Substitutions in a nanobody against an IS200-like transposase domain

The surface this nanobody covers is formed by two helical stretches and an adjoining loop, where exposed hydrophobic side chains lie among charged and polar ones. It belongs to a bacterial transposase IS200-like domain-containing protein.

Target sequence: MSTYRQIHYHIVFSTKNRVPYLEKPHRELLYKYIWGVLKKNRCYLYRIDGTENHIHILIDLHPSVSLANLIKDIKLASSDFIKRENLFPKFTGW

Starting nanobody sequence: QVQLVESGGGLVRPGGSLRLSCAASGSTFGIQFMGWYRQAPGKQRELVARIFSSGSTQYADSVKGRFTISRDNAKNAVYLQMNSLKPEDTAVYYCNAFVFRGIFTHYWGQGTQVTVSS

Predicted structure:
Amino acid sequence: MSTYRQIHYHIVFSTKNRVPYLEKPHRELLYKYIWGVLKKNRCYLYRIDGTENHIHILIDLHPSVSLANLIKDIKLASSDFIKRENLFPKFTGW
Amino acid sequence: QVQLVESGGGLVRPGGSLRLSCAASGSTFGIQFMGWYRQAPGKQRELVARIFSSGSTQYADSVKGRFTISRDNAKNAVYLQMNSLKPEDTAVYYCNAFVFRGIFTHYWGQGTQVTVSS
């Protein structure tokens, strides 16, 4: 009999000052974009969800990827996407 | 690939109305929103109106209450009803589709001229 463990990373971050910028109808576009960032970093996405001021991401982290660098990449890329597409007009940052 | 064809532009007097149409052809899988951007001479292209696949709409502040975007899903077409037109609405209007197929891509029409002048 063998025992194994599966450890997933649960990434959580909020909008700057927890301001509720993330309007529900447009959140799915943001989630699709983050999924693309995760794929580029060879990470597997299990679930992404959130509220008007938070995002929650459950992943398998690729062994060659620093979690800190991944979180930085997600924040920078998603912030640029939101601003470039005016996805959430009042958004100022994470 | 998505191809976009605009129609309905023209010359109109201030206070008049125009209706722009845009038909999408080719594969329409993955369209997230369709809409209209405009570009006046010497200015950057700006969003006018868009309608998301959810049915949610967005408008530039300068056109709220005067322009209405609508969609015919069966025809993969969007329409822009432009009322109470002003000289500052003069621009080339471009149909746009924002499509996700693993990556996001903007597709653009060739543009249709709208001129509002006395």

Residues are numbered sequentially along each chain, not by an antibody scheme. All structures and binding effects described here come from computation rather than experiment.

On the target, one helical stretch carries Pro25, His26, Leu29, Lys32, Tyr33 and Trp35, the other carries Phe81 and Glu85, and the loop continues through Asn86, Leu87 and Pro89. The nanobody's CDR2 lies toward His26 and the loop, CDR1 meets Leu29 and Lys32, and CDR3 spans both helices. Every substitution is in the nanobody, and each variant is built on and compared with the current lead, initially the starting sequence.

1. Gln32→Asp changes a CDR1 residue that rests on the target's Leu29 and hydrogen-bonds to its Lys32. Predicted affinity falls sharply, and no reliable binding mode emerges. A negative charge near lysine looks attractive, but aspartate is one carbon shorter than glutamine. It may be unable to reach the lysine while still covering the leucine.

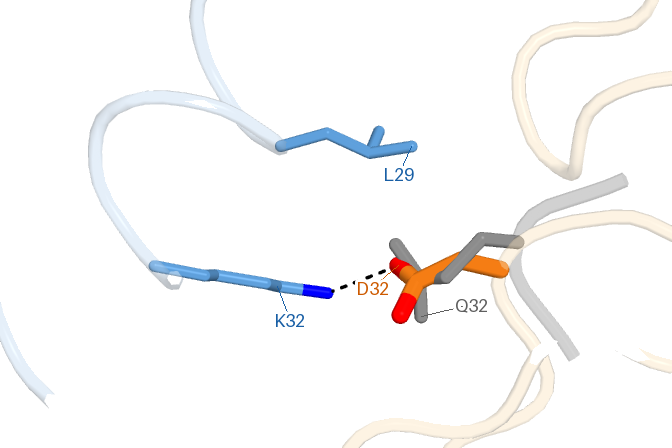
Gln32→Asp beside the target's Leu29 and Lys32, with the old side chain in gray, the new one in orange and target residues in blue. These views use one predicted model apiece and draw its polar contacts as dashes; the text counts only contacts that most of the models share.

2. This variant combines Phe33→Asn, Arg50→Lys and Phe100→Val. Phe33 in CDR1 touches the target's Leu29, Arg50 in CDR2 hydrogen-bonds to the backbone of Glu85 and Asn86, and Phe100 in CDR3 lies against Lys32 and Trp35. The set is computed to be highly unfavorable, with no dependable placement on the target. Losing two rings and arginine's multiple hydrogen-bond donors could all contribute, but their shares cannot be separated.

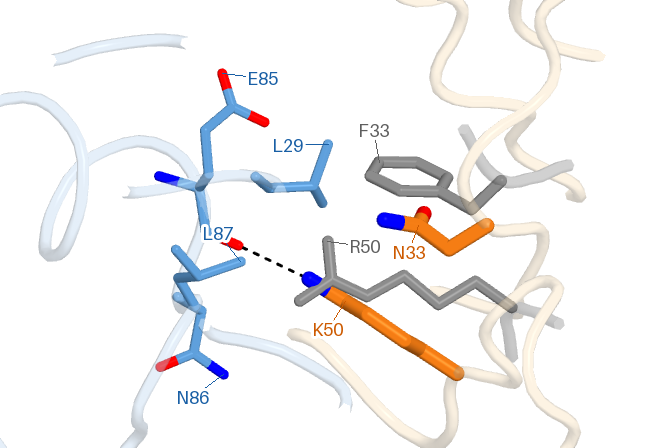
Arg50→Lys and Phe33→Asn with the target's Leu29, Glu85, Asn86 and Leu87.

3. Phe52→Leu, Ser54→Asn and Ser56→Leu all lie in CDR2. Phe52 covers the target's His26 and Leu29, Ser54 grazes Pro25, and Ser56 hydrogen-bonds to His26. Together they are expected to hurt binding. All three new side chains touch Pro25, and Leu52 keeps His26, but both Leu52 and the nanobody's Phe98 are out of contact with Leu29. The nanobody's Gln58 trades its His26 contact for a hydrogen bond to the Asn86 backbone. Extra contact with the proline apparently does not repay the losses at Leu29 and His26.

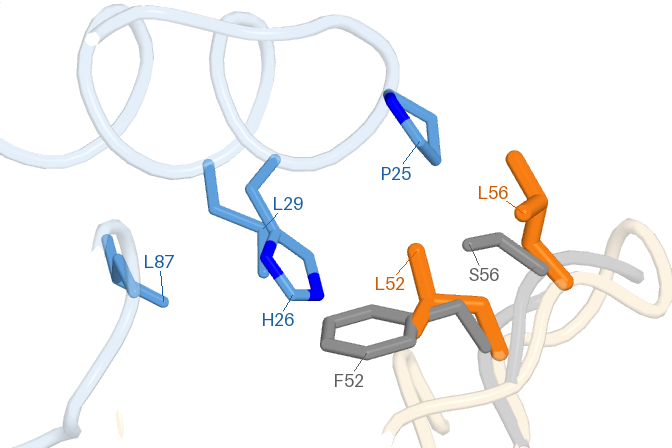
Phe52→Leu and Ser56→Leu near the target's Pro25, His26, Leu29 and Leu87.

4. Phe104→Val alters the CDR3 residue that nestles among the target's Leu29, Lys32, Tyr33 and Phe81. The substitution is predicted to be very harmful, and the complex can no longer be modelled with confidence. Valine is hydrophobic too, but is probably too small to bridge the two helices as the ring does.

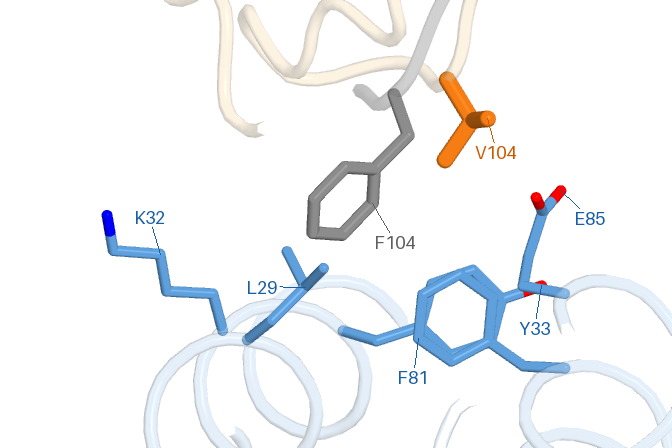
Phe104→Val among the target's Leu29, Lys32, Tyr33, Phe81 and Glu85.

5. Next come Gln58→Ile, Phe98→Tyr and Phe100→Lys. Gln58 in CDR2 leans on the target's His26, Phe98 in CDR3 contacts Leu29, Phe81 and Glu85, and Phe100 meets Lys32 and Trp35. Predicted affinity is much lower, and the binding geometry is uncertain. Lys100 would put a positive charge beside the target's lysine, and Tyr98 would add a hydroxyl to a largely nonpolar contact. Either could matter, as could the branched Ile58.

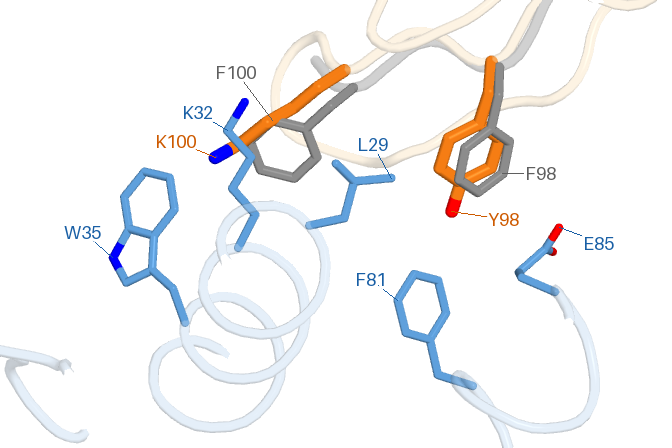
Phe98→Tyr and Phe100→Lys, laid onto the current lead's pose, with the target's Leu29, Lys32, Trp35, Phe81 and Glu85.

6. Ser56→Arg, Phe100→His and Phe104→Arg replace the serine bonded to the target's His26 and the two rings that contact its Lys32. The combination is expected to hurt badly, and yields no credible complex. Arg104 is a plausible culprit, since it brings charge into the hydrophobic patch of Leu29, Tyr33 and Phe81, although it is not tested alone.

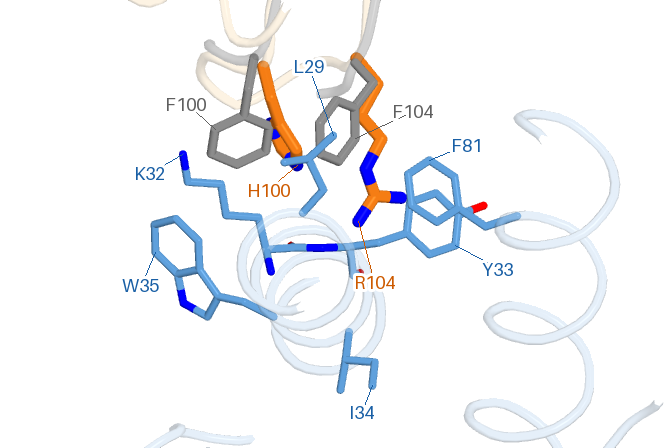
Phe104→Arg and Phe100→His, superimposed on the current lead's pose, near the target's Leu29, Lys32, Tyr33, Trp35 and Phe81.

7. With Phe33→Trp, Arg50→Pro and Phe100→Leu, the contacts at stake are the target's Leu29, the Glu85 and Asn86 backbone, and Lys32 with Trp35, respectively. Predicted affinity falls steeply, and the nanobody finds no convincing position. Proline cannot donate hydrogen bonds and may distort the strand at the base of CDR2. A bulkier ring at 33 and a missing ring at 100 are other possible causes.

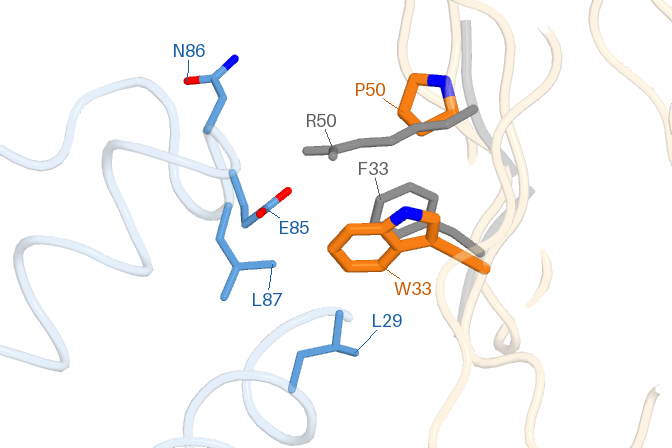
Phe33→Trp and Arg50→Pro, overlaid on the current lead's pose, with the target's Leu29, Glu85, Asn86 and Leu87.

8. Gln58→Arg lengthens a CDR2 side chain whose only contact is with the target's His26. Predicted affinity rises, and this variant becomes the current lead. Arg58 keeps that contact, hydrogen-bonds to His26 and to the backbone of Asn86 and Leu87, touches Pro89 and forms a salt bridge with Glu23. Its reach and many donors probably let it tie the helix and loop together. Nearby, the nanobody's Arg50 exchanges its bond to Asn86 for one to His26, Ser56 loses its His26 bond, and Phe52 gains contact with Pro25.

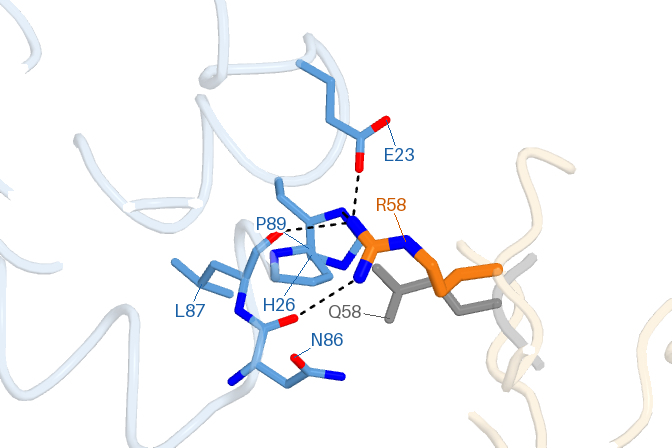
Gln58→Arg with the target's Glu23, His26, Asn86, Leu87 and Pro89.

9. Phe52→Tyr adds a hydroxyl to the ring that now covers the target's Pro25, His26 and Leu29. The change is computed to be unfavorable. Tyr52 retains only His26, while the nanobody's Arg50 loses its hydrogen bond to that histidine and Arg58 stops packing against it. Accommodating the hydroxyl seems to shift the ring and disturb its neighbors.

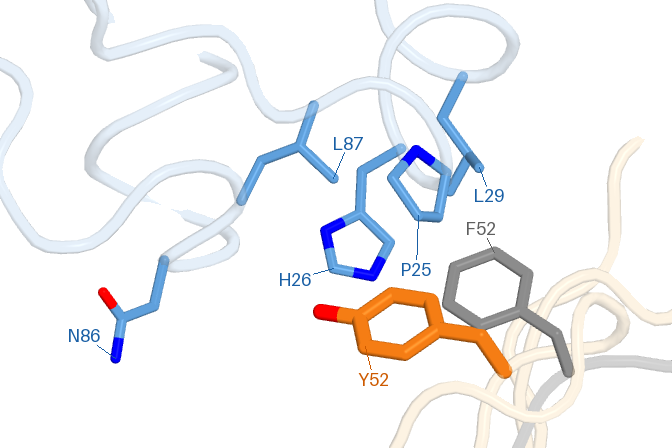
Phe52→Tyr near the target's Pro25, His26, Leu29, Asn86 and Leu87.

10. Phe52→Arg puts a flexible, charged side chain at the same spot over the target's Pro25, His26 and Leu29. Predicted affinity is far lower. Arg52 forms a salt bridge with Glu28 and a hydrogen bond to the Pro25 backbone, but keeps none of the ring's packing. The nanobody's Arg50 switches from His26 back to the Asn86 backbone, Ser56 leaves Pro25, and Arg58 no longer rests on His26. New polar bonds appear to be poor compensation for a well-fitted nonpolar surface.

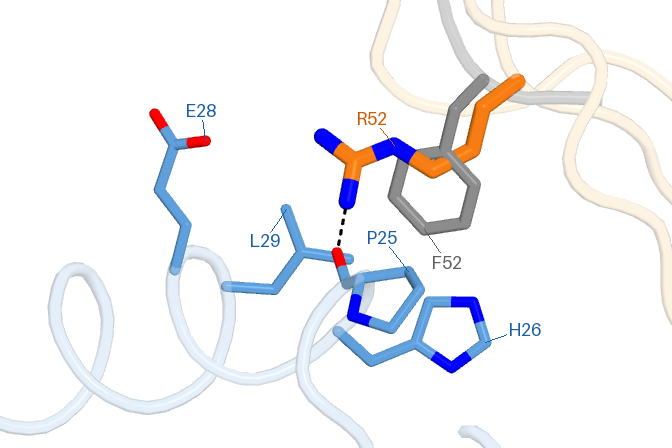
Phe52→Arg with the target's Pro25, His26, Glu28 and Leu29.

11. Gln32→Glu, Arg50→Tyr and Phe100→Trp change one residue in each CDR. Gln32 contacts the target's Leu29 and Lys32, Arg50 hydrogen-bonds to His26 and the Glu85 backbone, and Phe100 lies on Lys32 and Trp35. The trio is predicted to be helpful, and joins Arg58 in the current lead. Glu32 stays on Leu29 and makes a salt bridge with Lys32, suggesting that length, rather than charge, was aspartate's problem. Tyr50 gives up the backbone bond but both packs against and hydrogen-bonds to His26. Trp100 offers a broader ring to the same two partners, while Arg58 loses touch with Pro89. No one substitution can be credited with the gain.

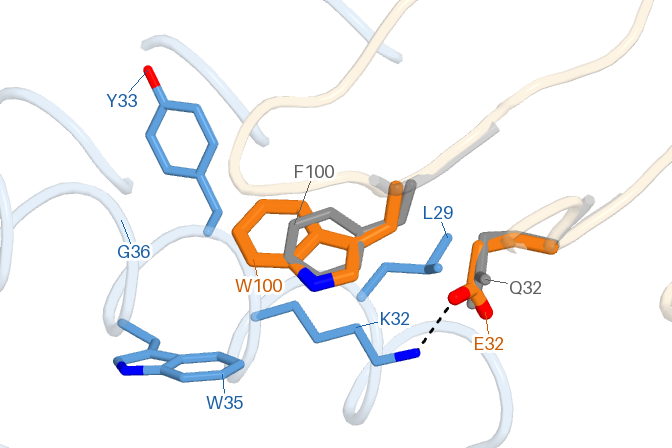
Phe100→Trp and Gln32→Glu near the target's Leu29, Lys32, Tyr33, Trp35 and Gly36.

12. Tyr50→Thr keeps a hydroxyl but removes the ring that presses on and hydrogen-bonds to the target's His26. Predicted affinity falls a long way, with no trustworthy binding mode. Tyrosine and arginine can both reach the histidine from this position, whereas threonine is probably too short.

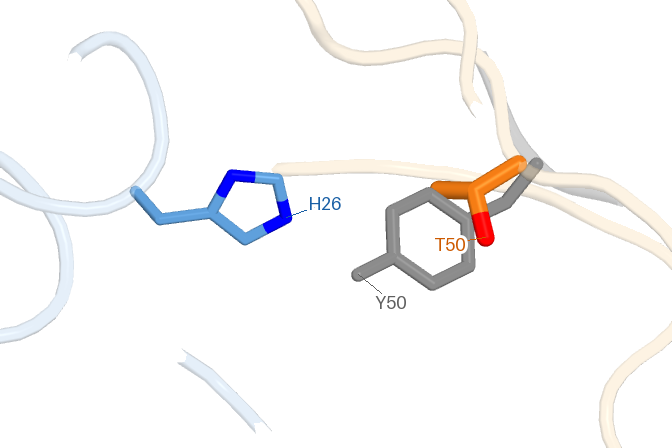
Tyr50→Thr, placed on the current lead's pose, beside the target's His26.

13. This variant carries Glu32→Arg, Arg58→Leu and Phe98→Leu. Glu32 pairs with the target's Lys32, Arg58 links His26 to the Asn86 and Leu87 backbone, and Phe98 touches Leu29, Phe81 and Glu85. The result is computed to be strongly unfavorable, and the interface is left undefined. Charge repulsion at 32, lost hydrogen bonds at 58 and reduced packing at 98 are all reasonable explanations.

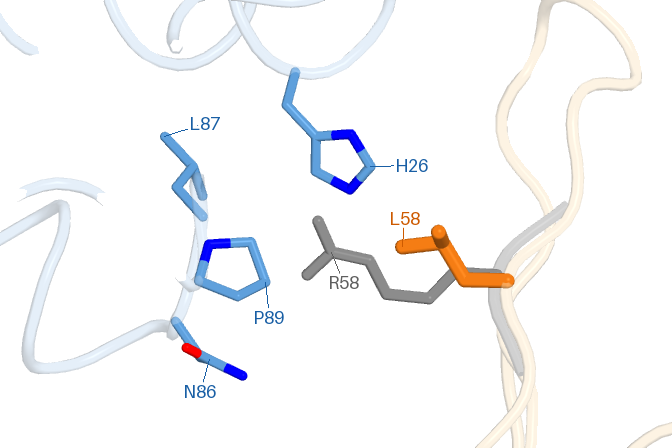
Arg58→Leu, laid onto the current lead's pose, with the target's His26, Asn86, Leu87 and Pro89.

14. Glu32→Ser, Phe52→Leu and Ser56→Val affect the salt bridge to the target's Lys32, the ring over Pro25, His26 and Leu29, and a small contact with Pro25. They are expected to hurt considerably, and no well-defined complex results. Ser32 and Leu52 both shrink side chains that touch Leu29, which may leave it poorly covered. The part played by Val56 is unclear.

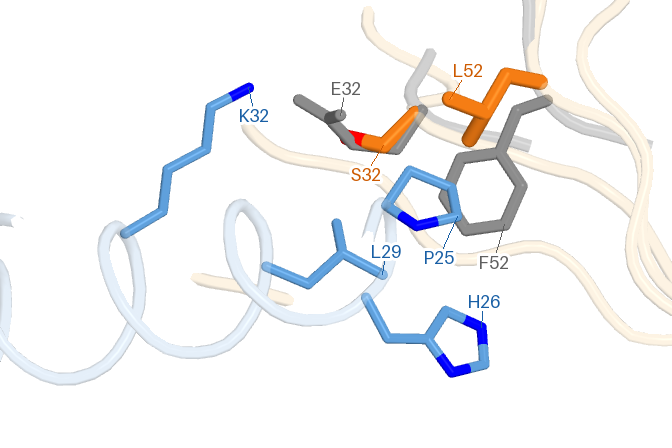
Phe52→Leu and Glu32→Ser near the target's Pro25, His26, Leu29 and Lys32.

15. Arg58→Tyr, Phe98→Ser and Phe104→Leu replace the arginine bonded to the target's His26 and loop, along with both CDR3 rings that contact Leu29 and Phe81. This set is predicted to be severely harmful, leaving the nanobody's placement in doubt. It probably strips much of the hydrophobic center, and tyrosine's single hydroxyl is unlikely to reproduce arginine's several bonds.

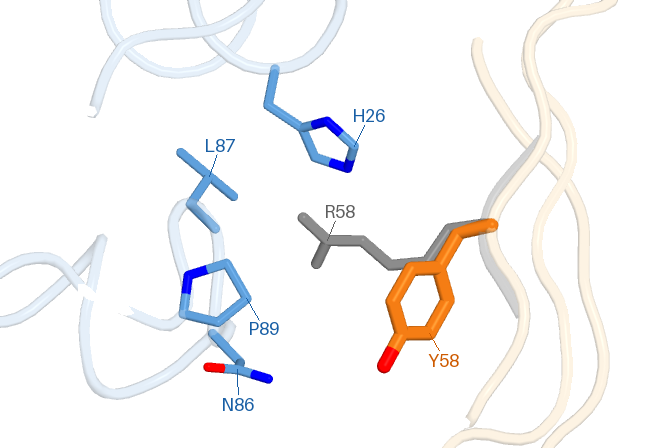
Arg58→Tyr, superimposed on the current lead's pose, with the target's His26, Asn86, Leu87 and Pro89.

16. Arg58→Leu is now made alone, at the residue that hydrogen-bonds to the target's His26 and the backbone of Asn86 and Leu87. Predicted affinity is much lower, again without a reliable geometry. Leucine's side chain cannot form any of these bonds, which likely explains the loss. This substitution could by itself account for variant 13, so that result says little about its other two changes.

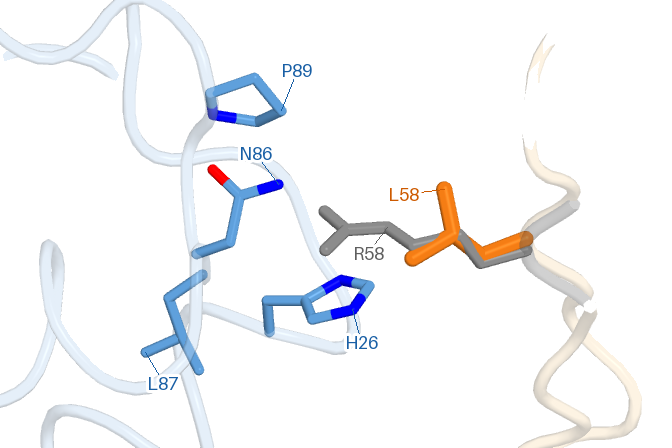
Arg58→Leu, overlaid on the current lead's pose, beside the target's His26, Asn86, Leu87 and Pro89.

17. Phe52→Ser, Arg58→Gln and Gly102→Leu change the ring over the target's Pro25, His26 and Leu29, the arginine that reaches its loop, and a CDR3 glycine with no consistent target contact. Predicted affinity falls heavily, and no firm binding mode appears. Gln58 is compatible with the starting complex, so that reversion may be only part of the cause. Ser52 removes a large packing surface, and Leu102 could restrict the shape of CDR3.

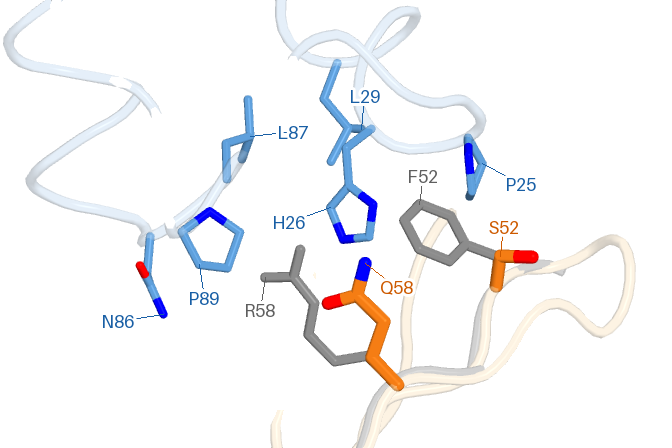
Arg58→Gln and Phe52→Ser, placed on the current lead's pose, with the target's Pro25, His26, Leu29, Asn86, Leu87 and Pro89.

The best design overall is variant 11, which carries Gln32→Glu, Arg50→Tyr, Gln58→Arg and Phe100→Trp. Its predicted affinity is much higher than that of the starting nanobody, and its interface is modelled with confidence.

Final nanobody sequence: QVQLVESGGGLVRPGGSLRLSCAASGSTFGIEFMGWYRQAPGKQRELVAYIFSSGSTRYADSVKGRFTISRDNAKNAVYLQMNSLKPEDTAVYYCNAFVWRGIFTHYWGQGTQVTVSS

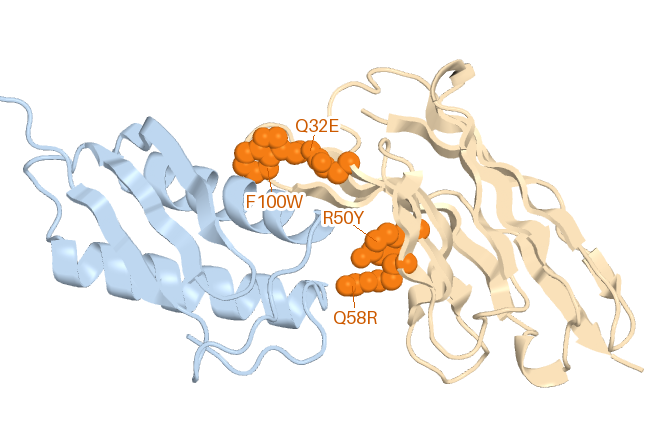
The whole final complex, with the target in pale blue, the nanobody in pale orange and the side chains that differ from the start as orange spheres.

For this target, the predictions favor an aromatic cover over Leu29 and its neighbors, supplied by the nanobody's Phe33, Phe52, Phe98 and Phe104. The evidence is most direct at 52 and 104, where single substitutions are computed to be unfavorable. Around the target's His26, they favor long side chains that both pack and hydrogen-bond: Tyr50, and Arg58, which also reaches the backbone of Asn86 and Leu87. At the target's Lys32, they favor an acid with enough reach, Glu32, and a broad ring, Trp100, that also meets Trp35, though these two and Tyr50 are supported only as a group. Ser56 on the target's Pro25 and His106, hydrogen-bonded to its Glu85, complete the rim.

The predictions argue against shortening the side chains at nanobody positions 32, 50 and 104, adding a hydroxyl or positive charge at 52, and putting a nonpolar residue at 58. New polar bonds look most useful when the existing hydrophobic packing survives alongside them.